The target was a tetratricopeptide repeat-containing protein from Aeromonas, possibly a single domain of it.

Target sequence: MASRFWKRQTRLGNRRFALGDHAGALTCYQQALWSAEQQVMIWPEPDEAVAALVVTYHNLADLLLCLSLPERAAEHLCSAQQRLLTLLGDPQQPSRLKEAALSHLSCCRVELLRFLKEQGPNPAVEQALCQGCPFHPTLH

Starting nanobody, numbered sequentially along the chain: QVQLVESGGALVQPGGSLRLSCAASGFSVFFAKMRWYRQAPGKEREWVAGMRFSSGVTSYEDSVKGRFTISRDDARNTVYLQMNSLKPEDTAVYYCNVLFMRDYWGQGTQVTVSS

A model of the two together, with the target as the first chain:
């Protein structure tokens, strides 16, 4: 049930994006984000629950880049990573959900690196890359 | 277990066309960033085309723009690379790459463009 609404709004957003209906696409992705956030604790598969959050933030970033709003796109890319870090740091979250969040950090890192390559330097993105690397705390 | 299996590589003449397939198992391509890379003998692996997550935004290396098209079929859990107007410099092993939780690679499929 919950995953069906998220997928429907995501597919509709994608279709509107492809047709140049950017305002309609934005609305659909915002509804998809709300859905993913409301359902993160009850989605049957934790990996899909986290993927839905990350994918939706990244879809919003892609749309904003198409609209020539790179600072707003960067905010969404950073928010995707921050959302996962918040899940990982919350002792009240189930272990399976925290494991899924940890597993998706590399996806967030890849998109932050791509942003720097394609859009140039951005202090917020650079700061996010330092914070989102839990496997390299001793690297200098 | 994530697996990627490329197919469709062949020998073709210059100006010909091929369609490469990358069948995925162990995850849904709907949640993943899909890419194609190629590696010619003695050269480094180079990026060719990418498709972002569910948004479907595509991007291409400059030398293949207008000739190559990346696409996917969610029902078959498969990604494609349509290659038109093939040139001898397109000769390479073509690899499918998926980013879901980490990078996964297929075994590659050989494309040879020769008269």
């Amino acid at each position: 049930m919950a995953s069906r609404f998220w997928k429907r709004q995501t597919r509709l957003g994608n279709r509107r994006f492809a047709l140049g209906d950017h305002a309609g696409a934005l609305t659909c992705y915002q509804q998809a984000l709300w859905s993913a956030e409301q359902q993160v604790m009850i989605w049957p598969e934790p990996d899909e629950a986290v993927a839905a959050l990350v994918v939706t933030y990244h879809n919003l970033a892609d749309l904003l880049l198409c609209l020539s709003l790179p600072e707003r796109a960067a905010e969404h890319l950073c928010s995707a990573q921050q959302r996962l870090l918040t899940l990982l740091g919350d002792p009240q979250q189930p272990s399976r959900l925290k494991e899924a969040a940890l597993s998706h950090l590399s996806c967030c890192r890849v998109e932050l690196l791509r942003f720097l390559k394609e859009q140039g330097p951005n202090p917020a993105v650079e700061q996010a890359l330092c914070q989102g690397c839990p496997f390299h705390p001793t690297l200098h | 277990q994530v697996q990627l299996v490329e197919s469709g590589g062949a020998l073709v003449q210059p100006g010909g066309s091929l369609r490469l397939s990358c069948a995925a198992s162990g995850f849904s391509v709907f949640f993943a960033k899909m890419r194609w890379y190629r590696q010619a003998p003695g050269k480094e692996r180079e990026w060719v085309a990418g498709m972002r997550f569910s948004s479907g935004v595509t991007s291409y290396e400059d030398s293949v723009k207008g000739r190559f098209t990346i696409s996917r079929d969610d029902a078959r859990n498969t990604v494609y690379l349509q290659m038109n107007s093939l040139k001898p410099e397109d000769t390479a092993v073509y690899y499918c790459n998926v980013l879901f939780m980490r990078d996964y690679w297929g075994q590659g499929t050989q494309v040879t463009v020769s008269s």

All structures and effects on binding described here were computed, and are presumably reasonable estimates, but none was measured.

The first mutant carried glutamine in place of Phe31 and tyrosine in place of Val57. Weaker binding to the target was computed for this pair. In the parent, Phe31 of CDR1 had rested against the target's Trp6, Glu48 and Ala51, and Val57 of CDR2 against the target's Phe17. The mutant could not be placed reliably on the target. Losing an aromatic ring at one contact or crowding the other might have been responsible, but the two could not be separated. The parent was retained.

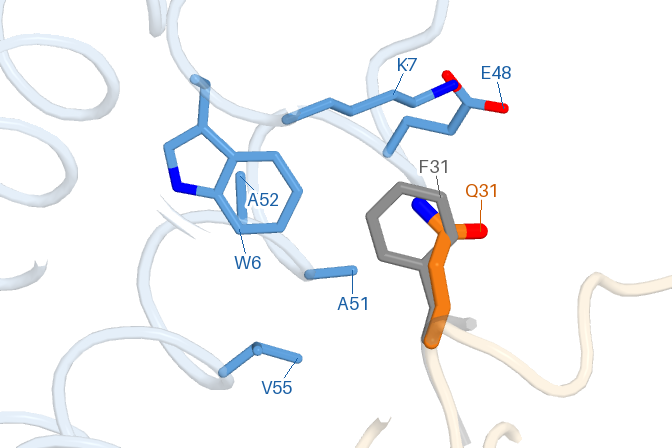
Glutamine (orange) in place of Phe31 (gray), with the mutant laid onto the parent's pose near target residues (blue) including Trp6, Glu48 and Ala51. Each close-up shows one of several predicted models, with close polar atoms joined by dashes; the discussion ignores those that don't recur across predictions.

With leucine in place of Met101, in CDR3, the nanobody was predicted to bind more loosely. The methionine had lain against the target's Ser103 and His104, while its backbone formed a hydrogen bond to the target's Ser106. No dependable pose emerged for the mutant. Leucine is branched and less flexible than methionine, and its nonpolar bulk may have been awkward to fit against this polar surface. Methionine stayed for the next mutant.

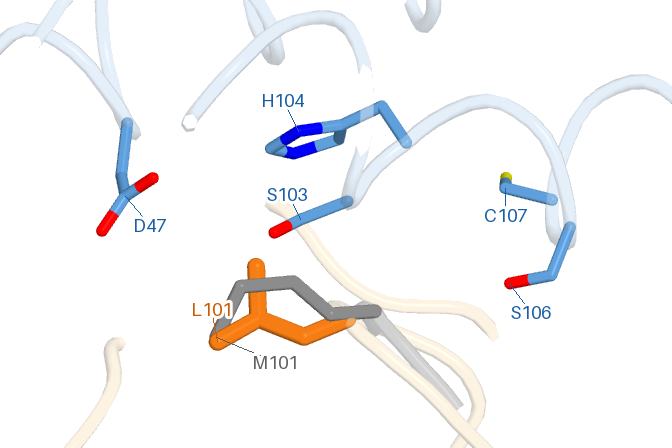
Leucine in place of Met101, beside the target's Ser103, His104 and Ser106.

The form with asparagine in place of Ser55, in CDR2, performed better than the parent against the target in the prediction. Serine had hydrogen-bonded to the target's Asp62 and, through its backbone, to the target's Asn59. Asparagine bonded to both and also packed against Asn59. An amide reaches farther than a serine hydroxyl and offers separate donor and acceptor groups, which probably suited these polar partners. Nearby, the binder's Arg52 took over from Phe53 in touching the target's His58, and the binder's Val57 met the target's Asp62. This mutant became the parent.

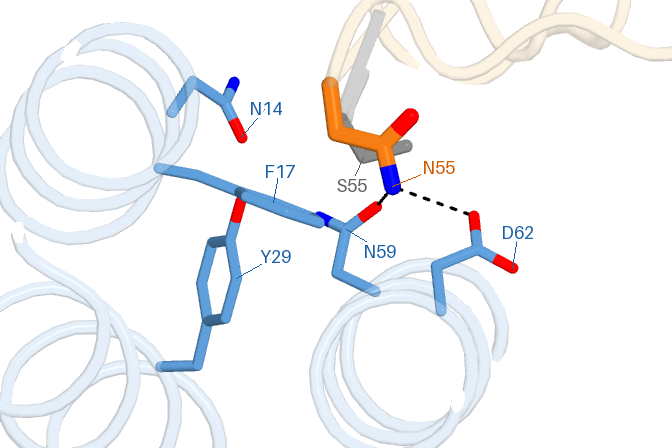
Asparagine in place of Ser55, with the target's Asn14, Phe17, Asn59 and Asp62.

Aspartate in place of Ser59 was combined with tyrosine in place of Phe100, and the computed result was tighter binding. The binder's Ser59, in CDR2, had made no consistent contact. Aspartate formed a salt bridge with the target's Arg114, although it also came close to the like charge of the target's Glu118. In CDR3, Tyr100 lay against the target's Ala51 just as phenylalanine had. The salt bridge was the more visible gain, but neither mutation had been tested alone. Both were carried forward.

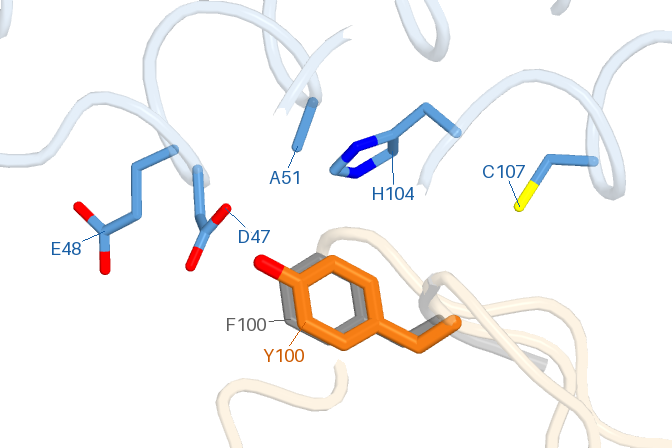
Tyrosine in place of Phe100, near the target's Asp47, Ala51 and His104.

Glutamine in place of Phe30, together with glutamate in place of Lys33, gave a nanobody predicted to bind far more loosely. Both positions lay in CDR1. Phe30 had covered the target's Trp6 and Thr10, and Lys33 had formed a salt bridge with the target's Glu111, despite the nearby positive charge of Arg114. The model found no convincing arrangement for the new complex. The mutations removed a hydrophobic ring and put an acid where it would presumably face another acid, and either could have been costly. Neither was kept.

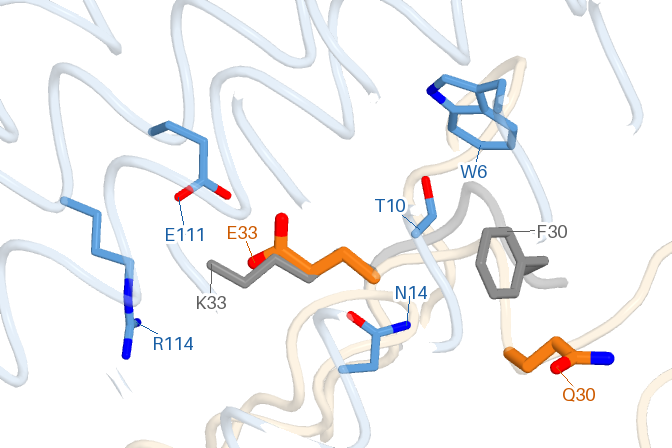
Glutamine in place of Phe30 and glutamate in place of Lys33, laid onto the parent's pose beside the target's Trp6, Thr10, Glu111 and Arg114.

The form with tyrosine in place of Phe31 and serine in place of Met101 was predicted to outperform the parent. Tyrosine preserved the ring's contacts with the target's Trp6, Glu48, Ala51 and Ala52. Serine kept the contacts with the target's Ser103 and His104 and the backbone hydrogen bond to Ser106, but gave up one that methionine had made with Asp47. The binder's Tyr100 now packed against that aspartate and hydrogen-bonded to it, and the binder's Ser54 gained a hydrogen bond to the target's Asn14. The smaller residue at 101 may have made room for its neighbor, although the credit belonged to the pair. This mutant became the parent.

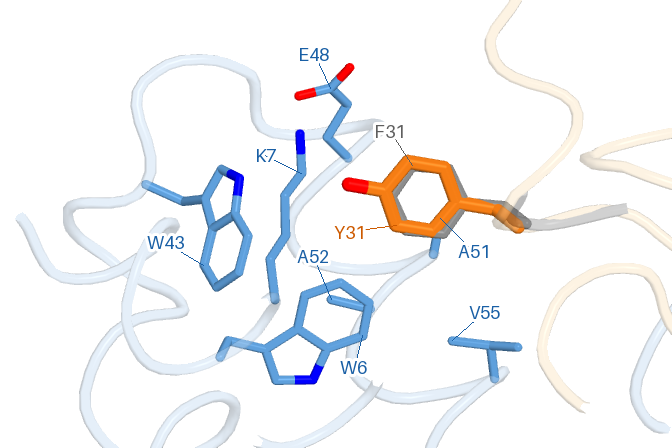
Tyrosine in place of Phe31, among the target's Trp6, Glu48, Ala51 and Ala52.

For histidine in place of Val57 and phenylalanine in place of Tyr100, the calculation gave much weaker binding. Histidine touched the target's Asp62 and left Phe17, against which valine had packed. Phenylalanine still met the target's Asp47, Ala51 and His104, but had no hydroxyl to bond with Asp47. Elsewhere, the binder's Ser54 and Ser101 lost their hydrogen bonds to the target's Asn14 and Ser106, and Ser101 drew away from Ser103. A new contact between the binder's Tyr31 and the target's Trp43 evidently did not compensate. The parent stood.

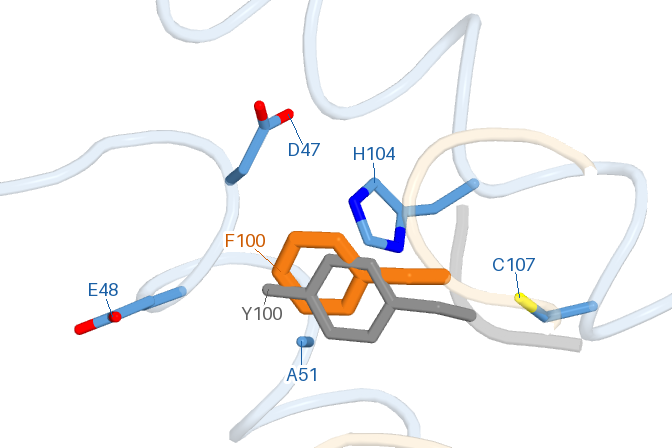
Phenylalanine in place of Tyr100, facing the target's Asp47, Ala51 and His104.

With aspartate in place of Tyr31 and isoleucine in place of Leu99, the nanobody was expected to hold the target far more loosely. Tyr31 had covered the patch around the target's Trp6, Ala51 and Ala52, and Leu99 of CDR3 had packed against the target's Cys107 and Val110. The mutant had no trustworthy pose. Aspartate would have brought a charge onto a largely nonpolar surface, next to the target's Glu48, while isoleucine, which branches closer to the backbone, might not have filled the same space as leucine. Both mutations were discarded.

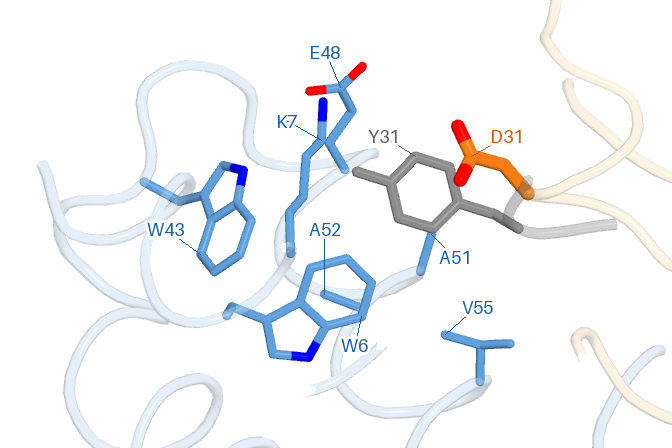
Aspartate in place of Tyr31, laid onto the parent's pose near the target's Trp6, Glu48, Ala51 and Ala52.

The form carrying arginine in place of Lys33 and valine in place of Met34 did better than the parent in the modelled complex. Arginine kept the salt bridge to the target's Glu111 and added packing against the target's Arg114. Flat guanidinium groups can lie against one another despite their like charges, particularly with an acid nearby, which might explain the fit. The binder's framework residue Asp74 also gained a salt bridge to the target's Arg11. Position 34 made no steady contact with either side chain, so any effect there was probably indirect. The two mutations passed together into the new parent.

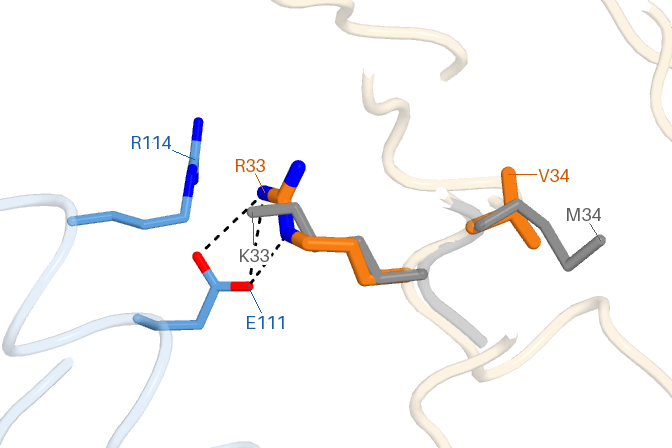
Arginine in place of Lys33 and valine in place of Met34, shown with the target's Glu111 and Arg114.

Glutamine in place of Arg52, paired with isoleucine in place of Leu99, was computed to weaken binding greatly. Arg52 of CDR2 had formed salt bridges with the target's Asp62 and Glu111 and a hydrogen bond with His58. The shorter, neutral glutamine only grazed the target's Asn59 and Asp62. Isoleucine kept the contact with the target's Cys107 but lost Val110, and the salt bridge from the binder's Asp59 to the target's Arg114 also disappeared. Dismantling the charged network was a likely cause, although poorer packing at 99 could have contributed. The parent was retained.

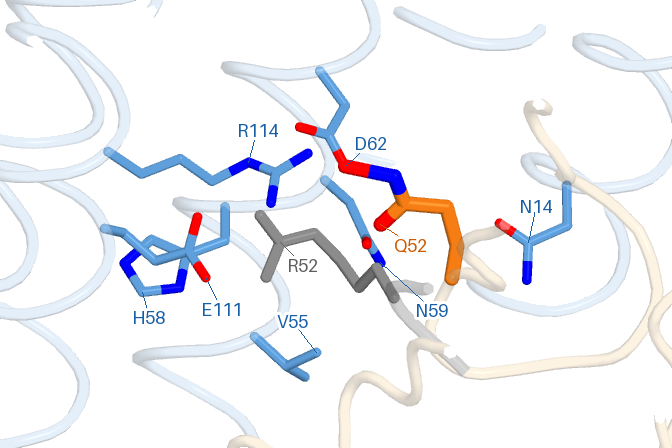
Glutamine in place of Arg52, near the target's His58, Asn59, Asp62 and Glu111.

With threonine in place of Val57 as its only mutation, the nanobody was predicted to bind much more loosely. Threonine has nearly the shape of valine, with a hydroxyl replacing a methyl group, yet it scarcely reached the target's Phe17. The charged network also rearranged. The binder's Arg33 gained a salt bridge to the target's Asp62 but stopped packing on Arg114, the binder's Arg52 no longer packed on His58, and the binder's Arg35 approached the like charge of Arg114. A new backbone hydrogen bond from the binder's Ser101 to the target's Cys107 did not offset this. The result suggested that a small nonpolar contact with Phe17 helped to seat the whole binder. Valine was kept.

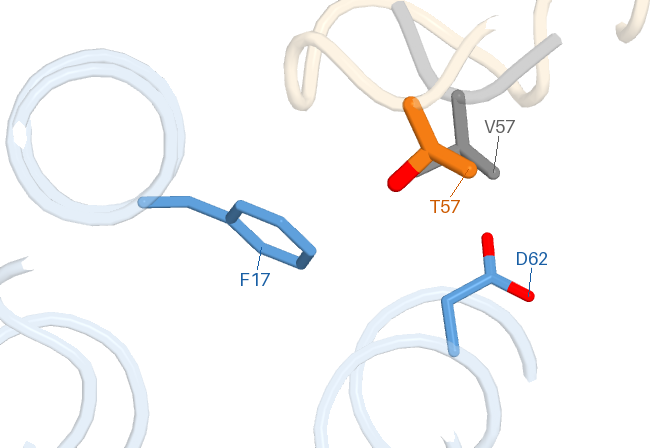
Threonine in place of Val57, beside the target's Phe17 and Asp62.

The form with phenylalanine in place of both Tyr31 and Ser101 fared far worse than the parent in the prediction. Phe31 covered much the same patch as tyrosine and also touched the target's Glu48. Phe101 kept the contacts with the target's Ser103 and His104 and extended to Asp47, which lost its hydrogen bond from the binder's Tyr100. The binder's Arg52 also ceased to pack on the target's Asp62. Since earlier parents had accommodated Phe31, the large ring at 101 was the likelier cause, though it was not tested alone. Neither mutation was adopted.

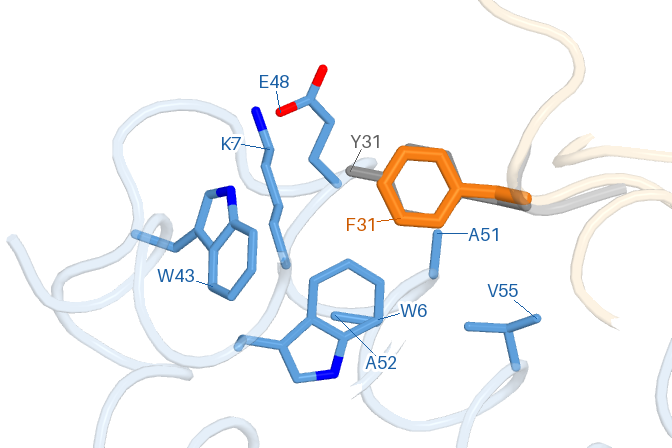
Phenylalanine in place of Tyr31, with the target's Trp6, Glu48, Ala51 and Ala52.

For serine in place of Asp59 and phenylalanine in place of Tyr100, computed binding was essentially unaltered. Serine only brushed the target's Arg114, giving up the salt bridge but also relieving the close approach to Glu118. Phenylalanine still lay against the target's Ala51 and His104 but lost Asp47. The contacts did not explain why this cost so little, given that the opposite mutations had helped an earlier parent. The result did suggest that His57, more than Phe100, had harmed the mutant that combined them. The parent remained in place.

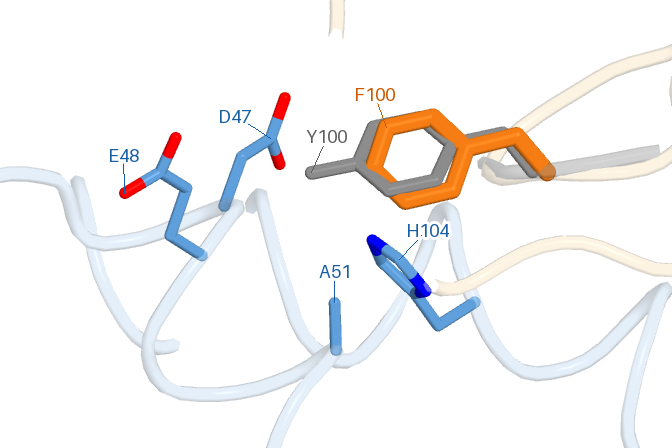
Phenylalanine in place of Tyr100, near the target's Asp47, Glu48, Ala51 and His104.

With asparagine in place of Tyr31 and arginine in place of Val57, the modelled nanobody bound far more loosely. Asparagine made only glancing contact with the patch that tyrosine had covered. Arginine still touched the target's Phe17 and added a salt bridge to Asp62, but the binder shifted on the target. Its Arg52 exchanged the target's Glu111 for Glu118 as a salt-bridge partner, and Arg33 and Arg52 traded packing partners between the target's Arg114 and His58. The added salt bridge apparently could not make up for the missing ring and the altered pose. The parent was kept.

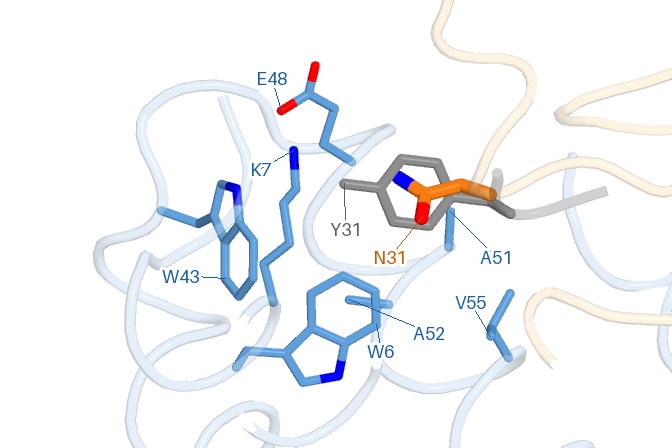
Asparagine in place of Tyr31, near the target's Trp6, Glu48, Ala51 and Val55.

The form with asparagine in place of Ser101 and threonine in place of Arg102 was predicted to perform on a par with the parent. Asparagine packed against the target's Ser103 and His104 as serine had, and its backbone hydrogen-bonded to the target's Ser106. Arg102, also in CDR3, had only skimmed the target's Ser103 and Ser106, and threonine only skimmed Ser106. Position 101 thus seemed to accept another small polar residue, while 102 appeared to contribute little. The mutations were not carried forward.

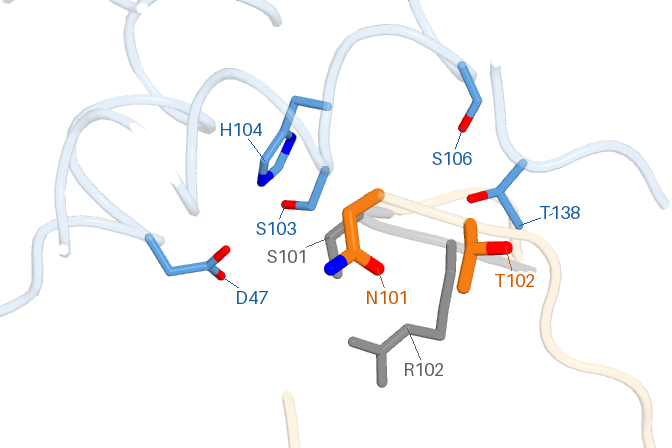
Asparagine in place of Ser101 and threonine in place of Arg102, beside the target's Ser103, His104 and Ser106.

The best design overall was therefore the parent established by the mutations at 33 and 34. It differed from the starting nanobody by Tyr31, Arg33, Val34, Asn55, Asp59, Tyr100 and Ser101. It was predicted to bind far better than the start, and its interface was modelled with confidence.

Final sequence: QVQLVESGGALVQPGGSLRLSCAASGFSVFYARVRWYRQAPGKEREWVAGMRFSNGVTDYEDSVKGRFTISRDDARNTVYLQMNSLKPEDTAVYYCNVLYSRDYWGQGTQVTVSS

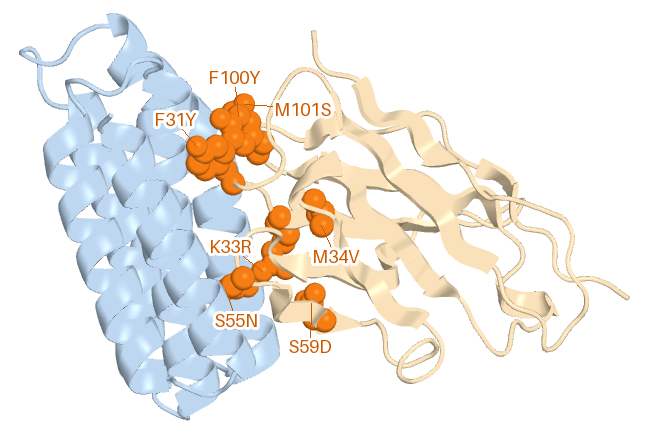
The whole final complex, with the target in pale blue, the binder in pale orange and the side chains that differ from the start as orange spheres.

On this helical surface, the predictions favored well-fitted hydrophobic contacts alongside a charged and polar network. The hydrophobic contacts came from the binder's Phe30 and an aromatic residue at 31, covering the target's Trp6 and nearby residues, from Val57 against the target's Phe17, and from Leu99 against the target's Cys107 and Val110. In the network, the favored binder had Arg33 and Arg52 facing the target's Glu111, with Arg52 also reaching Asp62, and Ser54 and Asn55 hydrogen-bonding among the target's Asn14, Asn59 and Asp62. In CDR3, an aromatic ring at 100 over the target's Ala51 and His104 went well with a small polar residue at 101. The binder's Asp59 and the hydroxyl of Tyr100 made plausible contacts but could be removed together at little predicted cost.

The predictions disfavored even a similarly shaped polar residue at binder position 57, and leucine at 101 in place of the original methionine. On the less certain evidence of double mutants, they also disfavored non-aromatic polar residues at 30 or 31, loss of the positive charge at 33 or 52, larger side chains at 57, isoleucine at 99 and phenylalanine at 101.